Side-chain changes in a minibinder against an Aha1-like domain

The target was an Activator of Hsp90 ATPase homologue 1/2-like C-terminal domain-containing protein from an uncultured bacterium. Its site comprised a helix bearing charged and aromatic residues, neighboring loops and several strand residues.

Target sequence: MKEFYLFAIIFSMSALSALPGYSQTASQLVHEGMVKAPVNDVWMAMTTKAGLESWMTAHAEIELKIGGVMKTQYDPKGTVDDATAIHNTILSYDPLNMLSFKVSKFPEQFPFPNAIKEMWTVMYFEAKGEKETFVRIVCSGFSANDESVKMREFFQHGNAHTLQELQKRFSEPKK

Starting 65-residue binder: DDDDDDEEDEEQQKAMINFLEKMIKRAEADGGNPQDLHQIKAFKKMLEAVKKNPKAAKKYFFYLL

Predicted starting complex, target first:
């Protein structure tokens, strides 16, 4: 029964690393937070051109359907189809509850061109009364290889920033 | 002029610089296989852009969406 004792030790060590908005699993990242807005407003902020352009990106296009594409361009001088744009294909969605997507186009200079092909994202939205929404962002498909480990560290910062900007969108007037 | 936005941009710039310098050091230590050379070039280009313009860090954090 030596396997049981080793197994318990491994589990115990894993539990010590949990931080708010951060997952310790090597295969996954989790970021969570409260957004001070009704769930419909947060959903529209993620699923419409006007919504995405209000807080996240300079130019957006989105077709909200399975196999549809969310296109984003962060340079005001760029377009949603040029070499620096990012595309995410929608994998699944449940209005007001869940949106899942996967990067399907990235700039040539992106540092993780192989690891990104294995990753996908699920955003969960949960109404907390009439004026607040709990948001959970889950990135999956990370592996133990070096490119994927570095990419996981990169998304750890990127998803935290994304969530903070979404929270800011509904906490302060836009200028 | 909004002092909170400037301070937030500077903090994000510092965080991205620190991350990029860490990634460059790790990739250089691995001895220059083709994948590491691509990463080093990508990280150095991003680092140069972020050092020139504090706002560049914001868009690189969003590069995943």
């Amino acid at each position: 029964m030596k396997e049981f004792y080793l197994f318990a030790i491994i589990f115990s060590m894993s539990a010590l690393s949990a931080l708010p908005g951060y997952s310790q699993t090597a295969s996954q990242l989790v970021h969570e937070g409260m957004v001070k807005a009704p769930v419909n407003d947060v959903w529209m902020a993620m699923t419409t051109k006007a919504g995405l352009e209000s807080w996240m990106t300079a130019h957006a296009e989105i077709e909200l359907k399975i196999g549809g594409v969310m296109k984003t361009q962060y340079d005001p001088k760029g377009t949603v189809d040029d070499a620096t744009a990012i595309h995410n294909t929608i994998l699944s969605y449940d209005p007001l509850n869940m949106l899942s997507f996967k990067v399907s186009k990235f700039p040539e200079q992106f540092p993780f061109p192989n690891a990104i092909k294995e990753m996908w994202t699920v955003m969960y939205f949960e109404a907390k009364g009439e004026k607040e929404t709990f948001v959970r962002i889950v990135c999956s498909g990370f592996s133990a290889n070096d490119e994927s480990v570095k990419m996981r560290e990169f998304f750890q910062h990127g998803n935290a920033h994304t969530l903070q900007e979404l929270q800011k969108r509904f906490s302060e007037p836009k200028k | 002029d909004d002092d909170d936005d400037d301070e937030e941009d500077e903090e994000q710039q510092k965080a991205m610089i620190n991350f990029l310098e860490k990634m460059i050091k790790r990739a250089e230590a691995d001895g220059g296989n083709p994948q590491d050379l691509h990463q080093i070039k990508a990280f150095k280009k991003m680092l140069e852009a972020v050092k020139k313009n504090p706002k560049a860090a914001k868009k690189y954090f969003f590069y995943l969406l």

All structures, and the direction of every shift in binding, were predicted by computation, with no measurement to confirm them. Each step changed the reference, meaning the best design so far, and was compared with it. All changes were in the binder.

Step 1 made F61→Q and F62→K in helix 3. F61 had rested on target H157, G158 and H161, and F62 on target W55, M56, Y74, H161, T162 and E165. Computed binding went down. No reliable pose emerged, but losing both rings together may have left this helix poorly anchored.

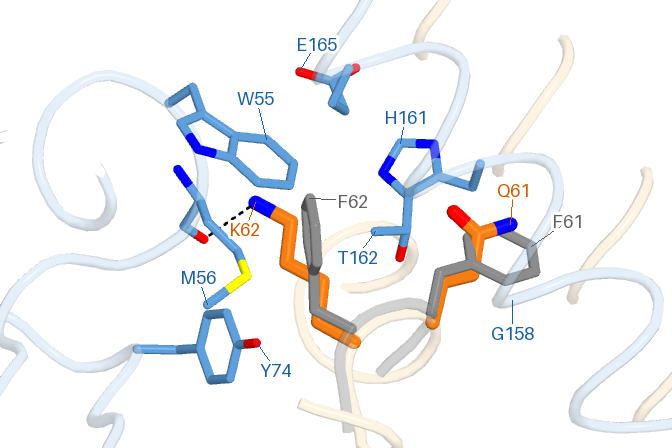
F62→K and F61→Q, with old side chains gray, new ones orange and target residues, including W55, Y74 and H161, blue. Here and below, any dashes link polar atoms that lie close in one sampled model; a bond that most other predictions lack is treated as absent in the text.

Step 2 combined Q35→E, F61→Q and L65→F. Q35 had hydrogen-bonded to target E147, while the terminal L65 lay against target M56 and F101. The variant underperformed in silico and could not be placed with confidence. An acid near E147 was one possible liability.

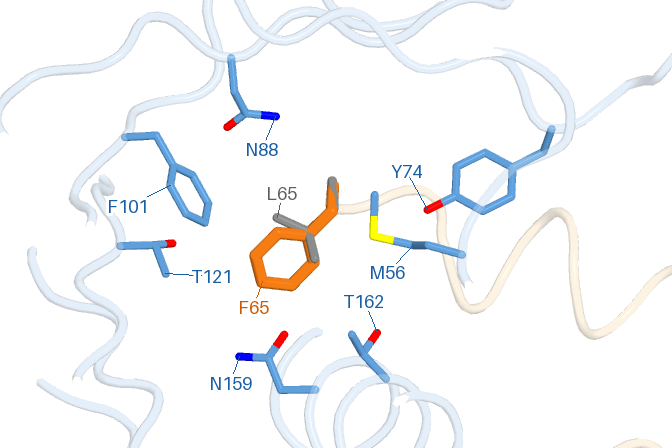
L65→F among target M56, Y74, N88 and F101.

Step 3 paired F61→Q with L65→R, replacing hydrophobic contacts with the target helix and with target M56 and F101. This design was less likely to bind, by the model. Its pose was uncertain, though burying a charge at position 65 would plausibly be costly.

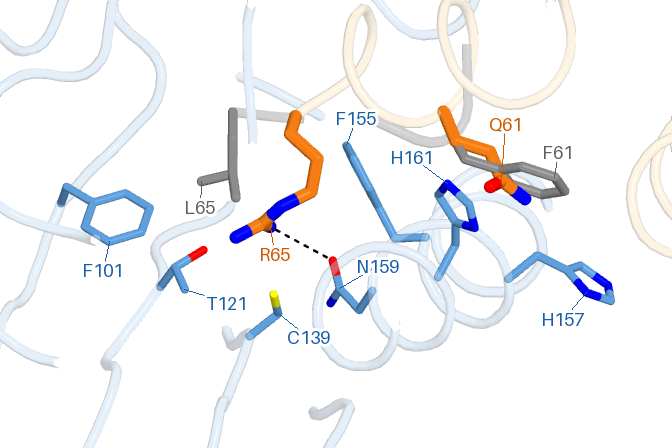
L65→R and F61→Q with target F101, F155, H157 and H161.

Step 4 introduced F19→I, Q39→H and K58→Q. F19, in helix 1, had contacted target E153, F154 and H157; Q39 had hydrogen-bonded to target K150; and K58 had grazed target H161. The result was inferior by the score, with no dependable structure to explain why.

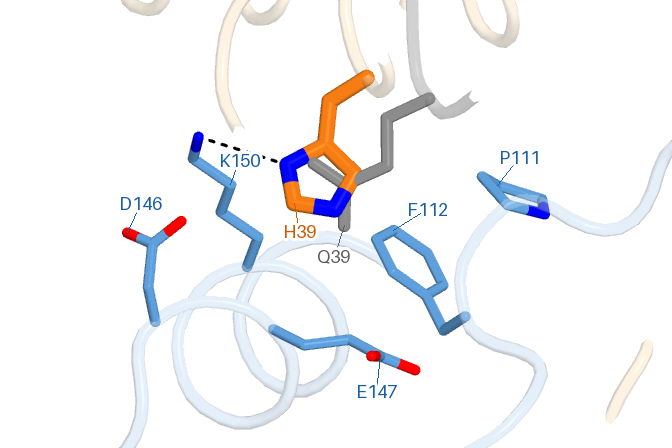
Q39→H near target P111, F112 and K150.

Step 5 made Y60→F, at a residue just reaching target F154, and F61→R, over target H157, G158 and H161. Computed binding fell, and an uncertain pose left the cause open. The starting design remained the reference.

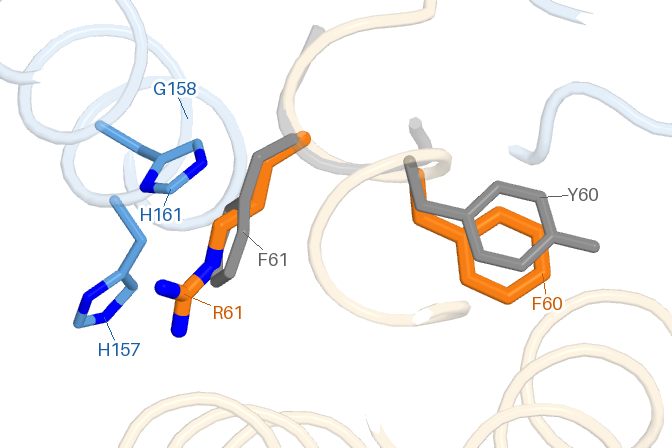
F61→R and Y60→F with target H157, G158 and H161.

Step 6 tested K59→M and Y63→W. K59 had leaned on target Y74, and Y63, in the binder's tail, on target I86, P107, F110 and F154. The pair outperformed the reference in silico and was carried forward. M59 stayed on Y74, while W63 kept the tyrosine's partners and added target Q109 and P111. The larger ring may have covered this loop better, although neither change was tested alone.

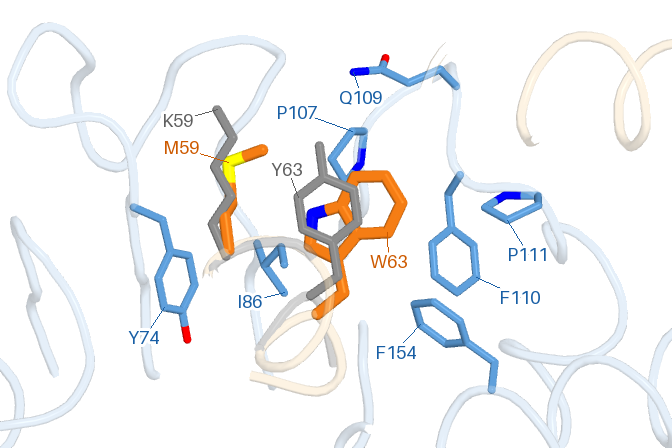
Y63→W and K59→M with target Y74, I86, F110 and P111.

Step 7 brought D5→E, A15→E, Q39→E and A42→S. D5 and A15 had lacked steady contacts. In helix 2, Q39 had hydrogen-bonded to target K150 and the backbone of P111, a residue A42 also touched. Computed binding went up, and all four were kept. E39 formed a salt bridge with K150 and met target F112, E15 hydrogen-bonded to target H161, and S42 bonded to the target Q109 backbone. E5 remained unengaged. Better charge pairing and added hydrogen bonds probably contributed.

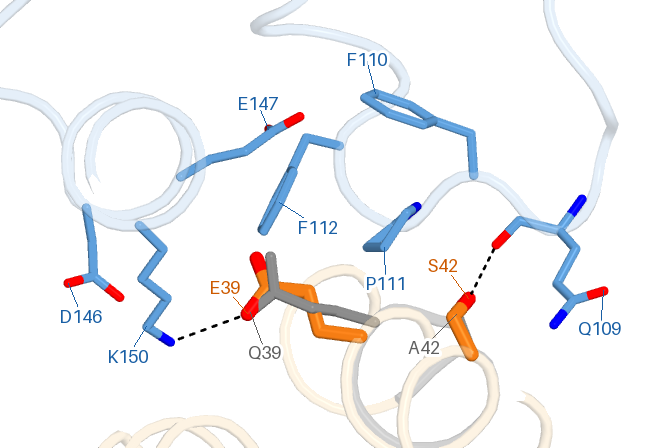
Q39→E and A42→S beside target Q109, P111, F112 and K150.

Step 8 joined A27→S to F62→K. A27 had scarcely reached target K150, whereas F62 lay against target W55, M56, Y74, T162 and E165. The design was superior by the score and became the reference. S27 hydrogen-bonded to K150. K62 bonded to the W55 and M56 backbones while still lying along M56, Y74 and E165, suggesting that a long basic side chain could stand in for the ring.

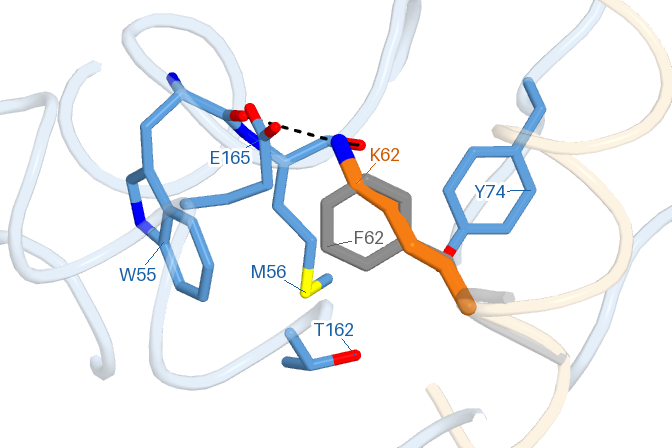
F62→K among target W55, M56, Y74 and E165.

Step 9 made D1→S, Q35→E and L64→P. D1 had no steady partner. Q35 had hydrogen-bonded to target N114 and the P111 backbone while touching E147, and L64 had contacted target F155 and, through its backbone, N88. The variant underperformed in silico. P64 kept those contacts and added target V103 and M119, but E35 lost its hydrogen bonds and sat near the like-charged E147, making it the likelier cause.

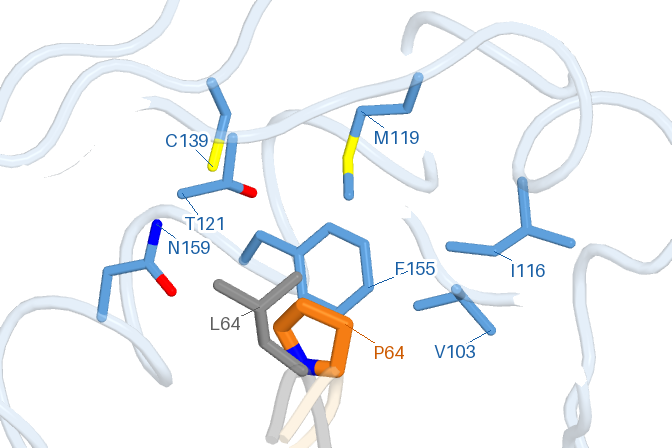
L64→P near target V103, M119 and F155.

Step 10 combined S27→Y, M59→V, Y60→F and W63→Q. On the target, S27 had bonded to K150, M59 had touched Y74, Y60 had brushed F154, and W63 had spanned I86, P107, F110, P111 and F154. Computed binding went down sharply, and no trustworthy pose remained. Loss of the tryptophan's broad surface was a plausible reason, as was crowding at position 27.

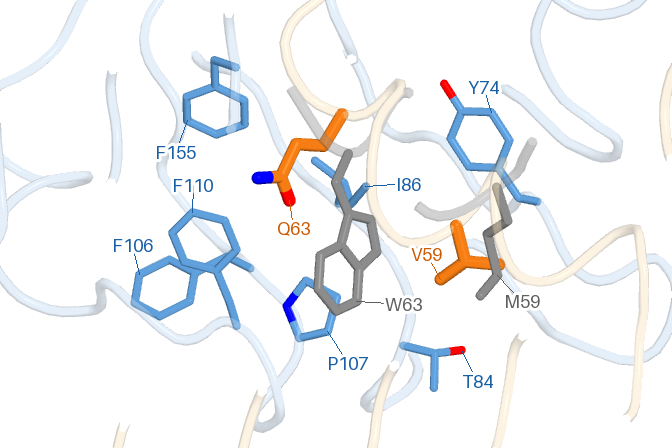
W63→Q and M59→V with target Y74, I86, P107 and F110.

Step 11 introduced M23→K, F43→L and L64→I. M23 had lain against target K150, F43 against target P111 and F112, and L64 against target F155. The design was far less likely to bind, by the model. K23 paired with target E153 as binder K22 lost that salt bridge. L43 no longer reached F112, I64 lacked the backbone bond to target N88, and binder E15 left target H161. These losses may have added up.

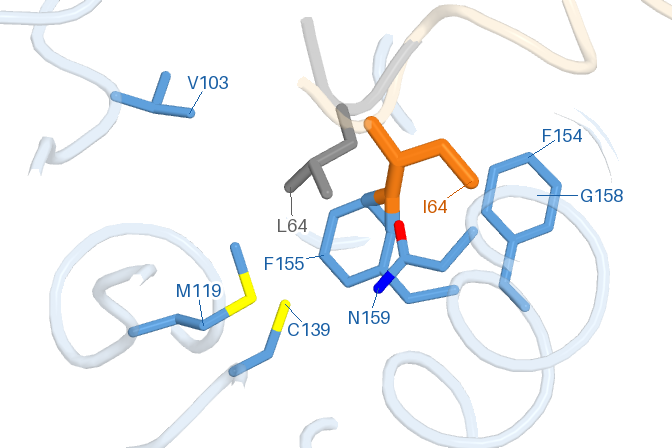
L64→I beside target V103, M119 and F155.

Step 12 made Q12→N, Q35→E, S42→L and M46→W. Q12 had touched target H161 and M46 target F154, while Q35 and S42 had hydrogen-bonded to the target loop spanning Q109 to N114. The result was far inferior by the score. N12 bonded to H161, and L42 and W46 both contacted target P111, but E35 disengaged. Binder positions 35, 38 and 42 all lost bonds to the loop backbone, which extra bulk apparently could not replace.

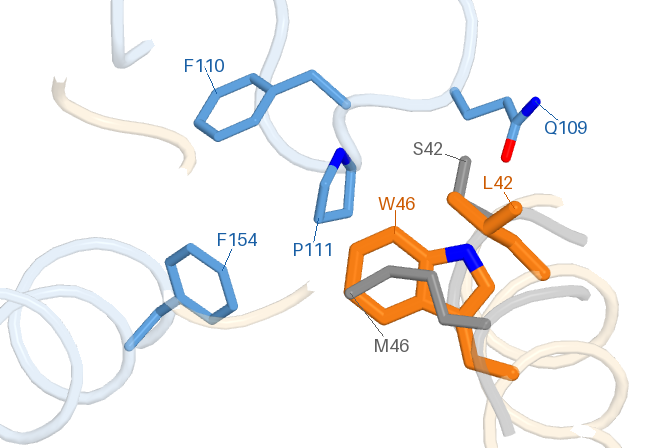
S42→L and M46→W with target Q109, P111 and F154.

Step 13 paired N53→D, at a loop position without steady contact, with F61→Q, over target H157, G158 and H161. Computed binding declined. D53 stayed unengaged, Q61 retained only H161, and binder E15 lost its hydrogen bond to H157. In these surroundings, glutamine seemed to cover the target helix less well.

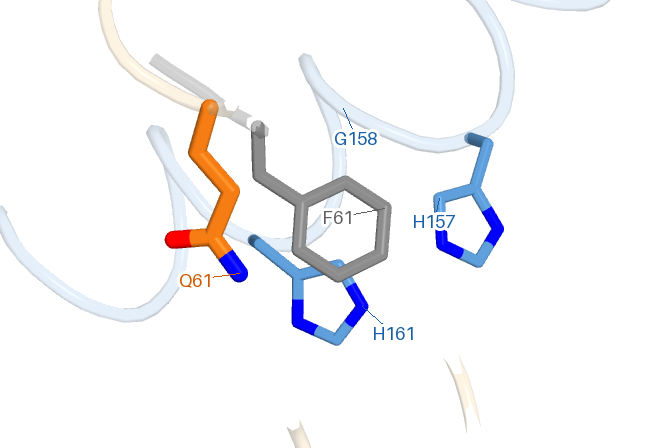
F61→Q beside target H157, G158 and H161.

Step 14 tested D30→V, H38→Y, F61→V and K62→R. On the target, D30 had paired with K150 near D146, H38 had engaged F110, P111 and P113, F61 had covered H157, G158 and H161, and K62 had bonded to the W55 and M56 backbones. The variant underperformed by a wide margin in silico. Y38 added a bond to the target E108 backbone and R62 a salt bridge with target E165. However, the K150 pairing, G158 contact and W55 and M56 bonds disappeared, as did binder E15's hydrogen bonds, probably outweighing those gains.

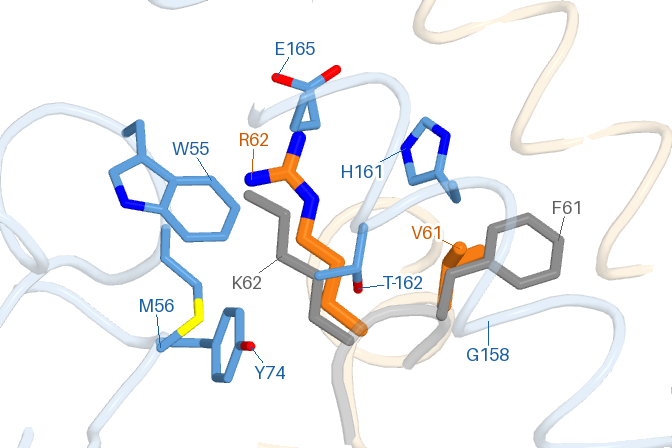
K62→R and F61→V with target W55, M56, G158 and E165.

Step 15 combined R26→Q, D30→L, F43→A and K62→R. R26 had formed salt bridges with target D146 and E153, and D30 with target K150. F43 had touched target P111 and F112, and K62 the target W55 and M56 backbones. Computed binding was about unchanged, and the reference stayed. Those salt bridges and the F43 contacts vanished, but R62 preserved the lysine's interactions. New contacts from binder L30, M16 and M23 to target D146, F154 and P111, respectively, may have compensated.

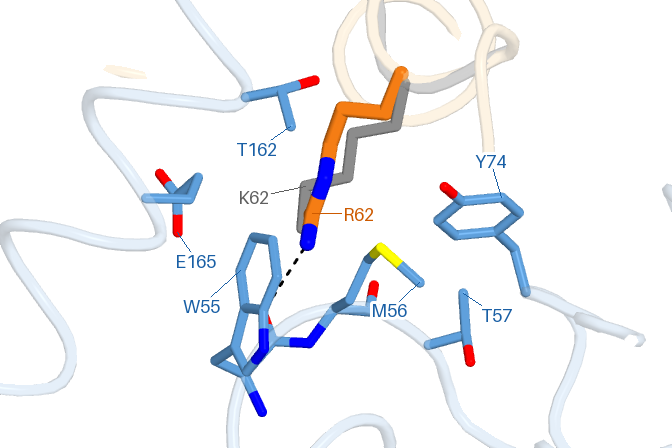
K62→R among target W55, M56, Y74 and E165.

Step 16 made M16→F, F61→Q and L64→P. M16, in helix 1, had no steady contact, F61 lay over target H157, G158 and H161, and L64 engaged target N88 and F155. The design was more likely to bind, by the model, and was adopted. F16 settled against target F154 and H157. Q61 kept the ring's contacts and hydrogen-bonded to H157, H161 and, through its backbone, target T162. P64 kept the leucine's partners and added target V103 and I116. Both F61→Q and L64→P had appeared in losing designs, so context seemed to matter; the new ring at position 16 may have supported glutamine's polar role.

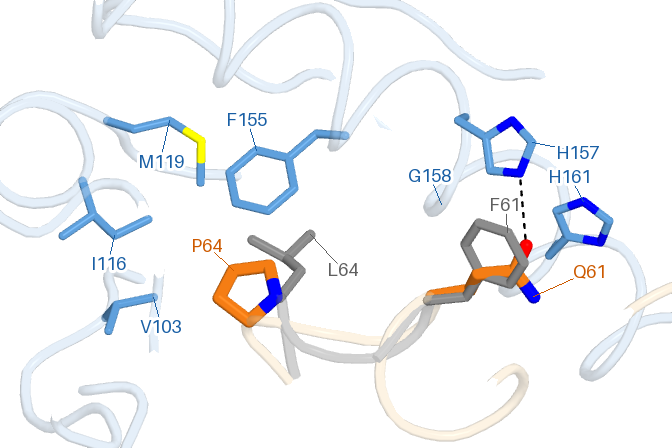
L64→P and F61→Q with target V103, I116, F155, H157 and H161.

This design was the best overall and far outperformed the start in silico. It carried the changes from steps 6, 7, 8 and 16.

Final sequence: DDDDEDEEDEEQQKEFINFLEKMIKRSEADGGNPQDLHEIKSFKKMLEAVKKNPKAAKMYQKWPL

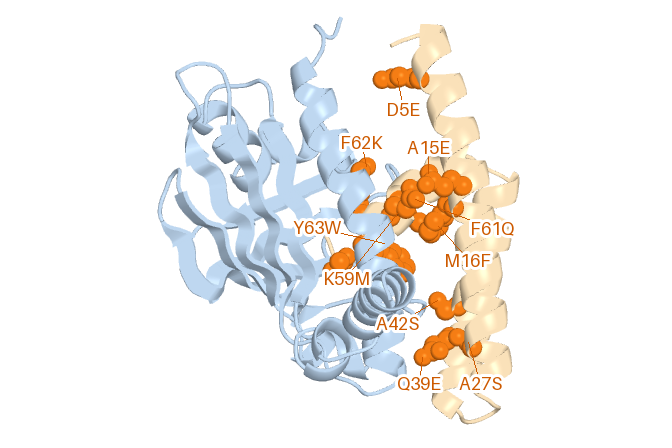
The final complex, with the target pale blue, the binder pale orange and side chains differing from the start as orange spheres.

The predictions favored a hydrophobic binder tail: tryptophan at 63 against target P107 and F110, proline or leucine at 64 with its backbone bonded to target N88, and leucine at 65 against target M56 and F101. Position 62 suited a long basic side chain reaching the target M56 backbone. Along the target helix, they favored phenylalanines at binder 16 and 19 over F154 and H157, and glutamate at 15 toward H161. Position 61 suited phenylalanine, or glutamine when accompanied by F16 and P64. In helix 2, they favored an acid at 39 facing target K150, with Q35, H38 and S42 hydrogen-bonding to the target loop backbone.

Because changes came in groups, the features to avoid were likewise inferences. The predictions disfavored designs with an acid at 35 near target E147, added bulk at 42 and 46, glutamine at 63, or arginine or phenylalanine at 65, as well as those that removed the ring at 61 without supplying another nearby.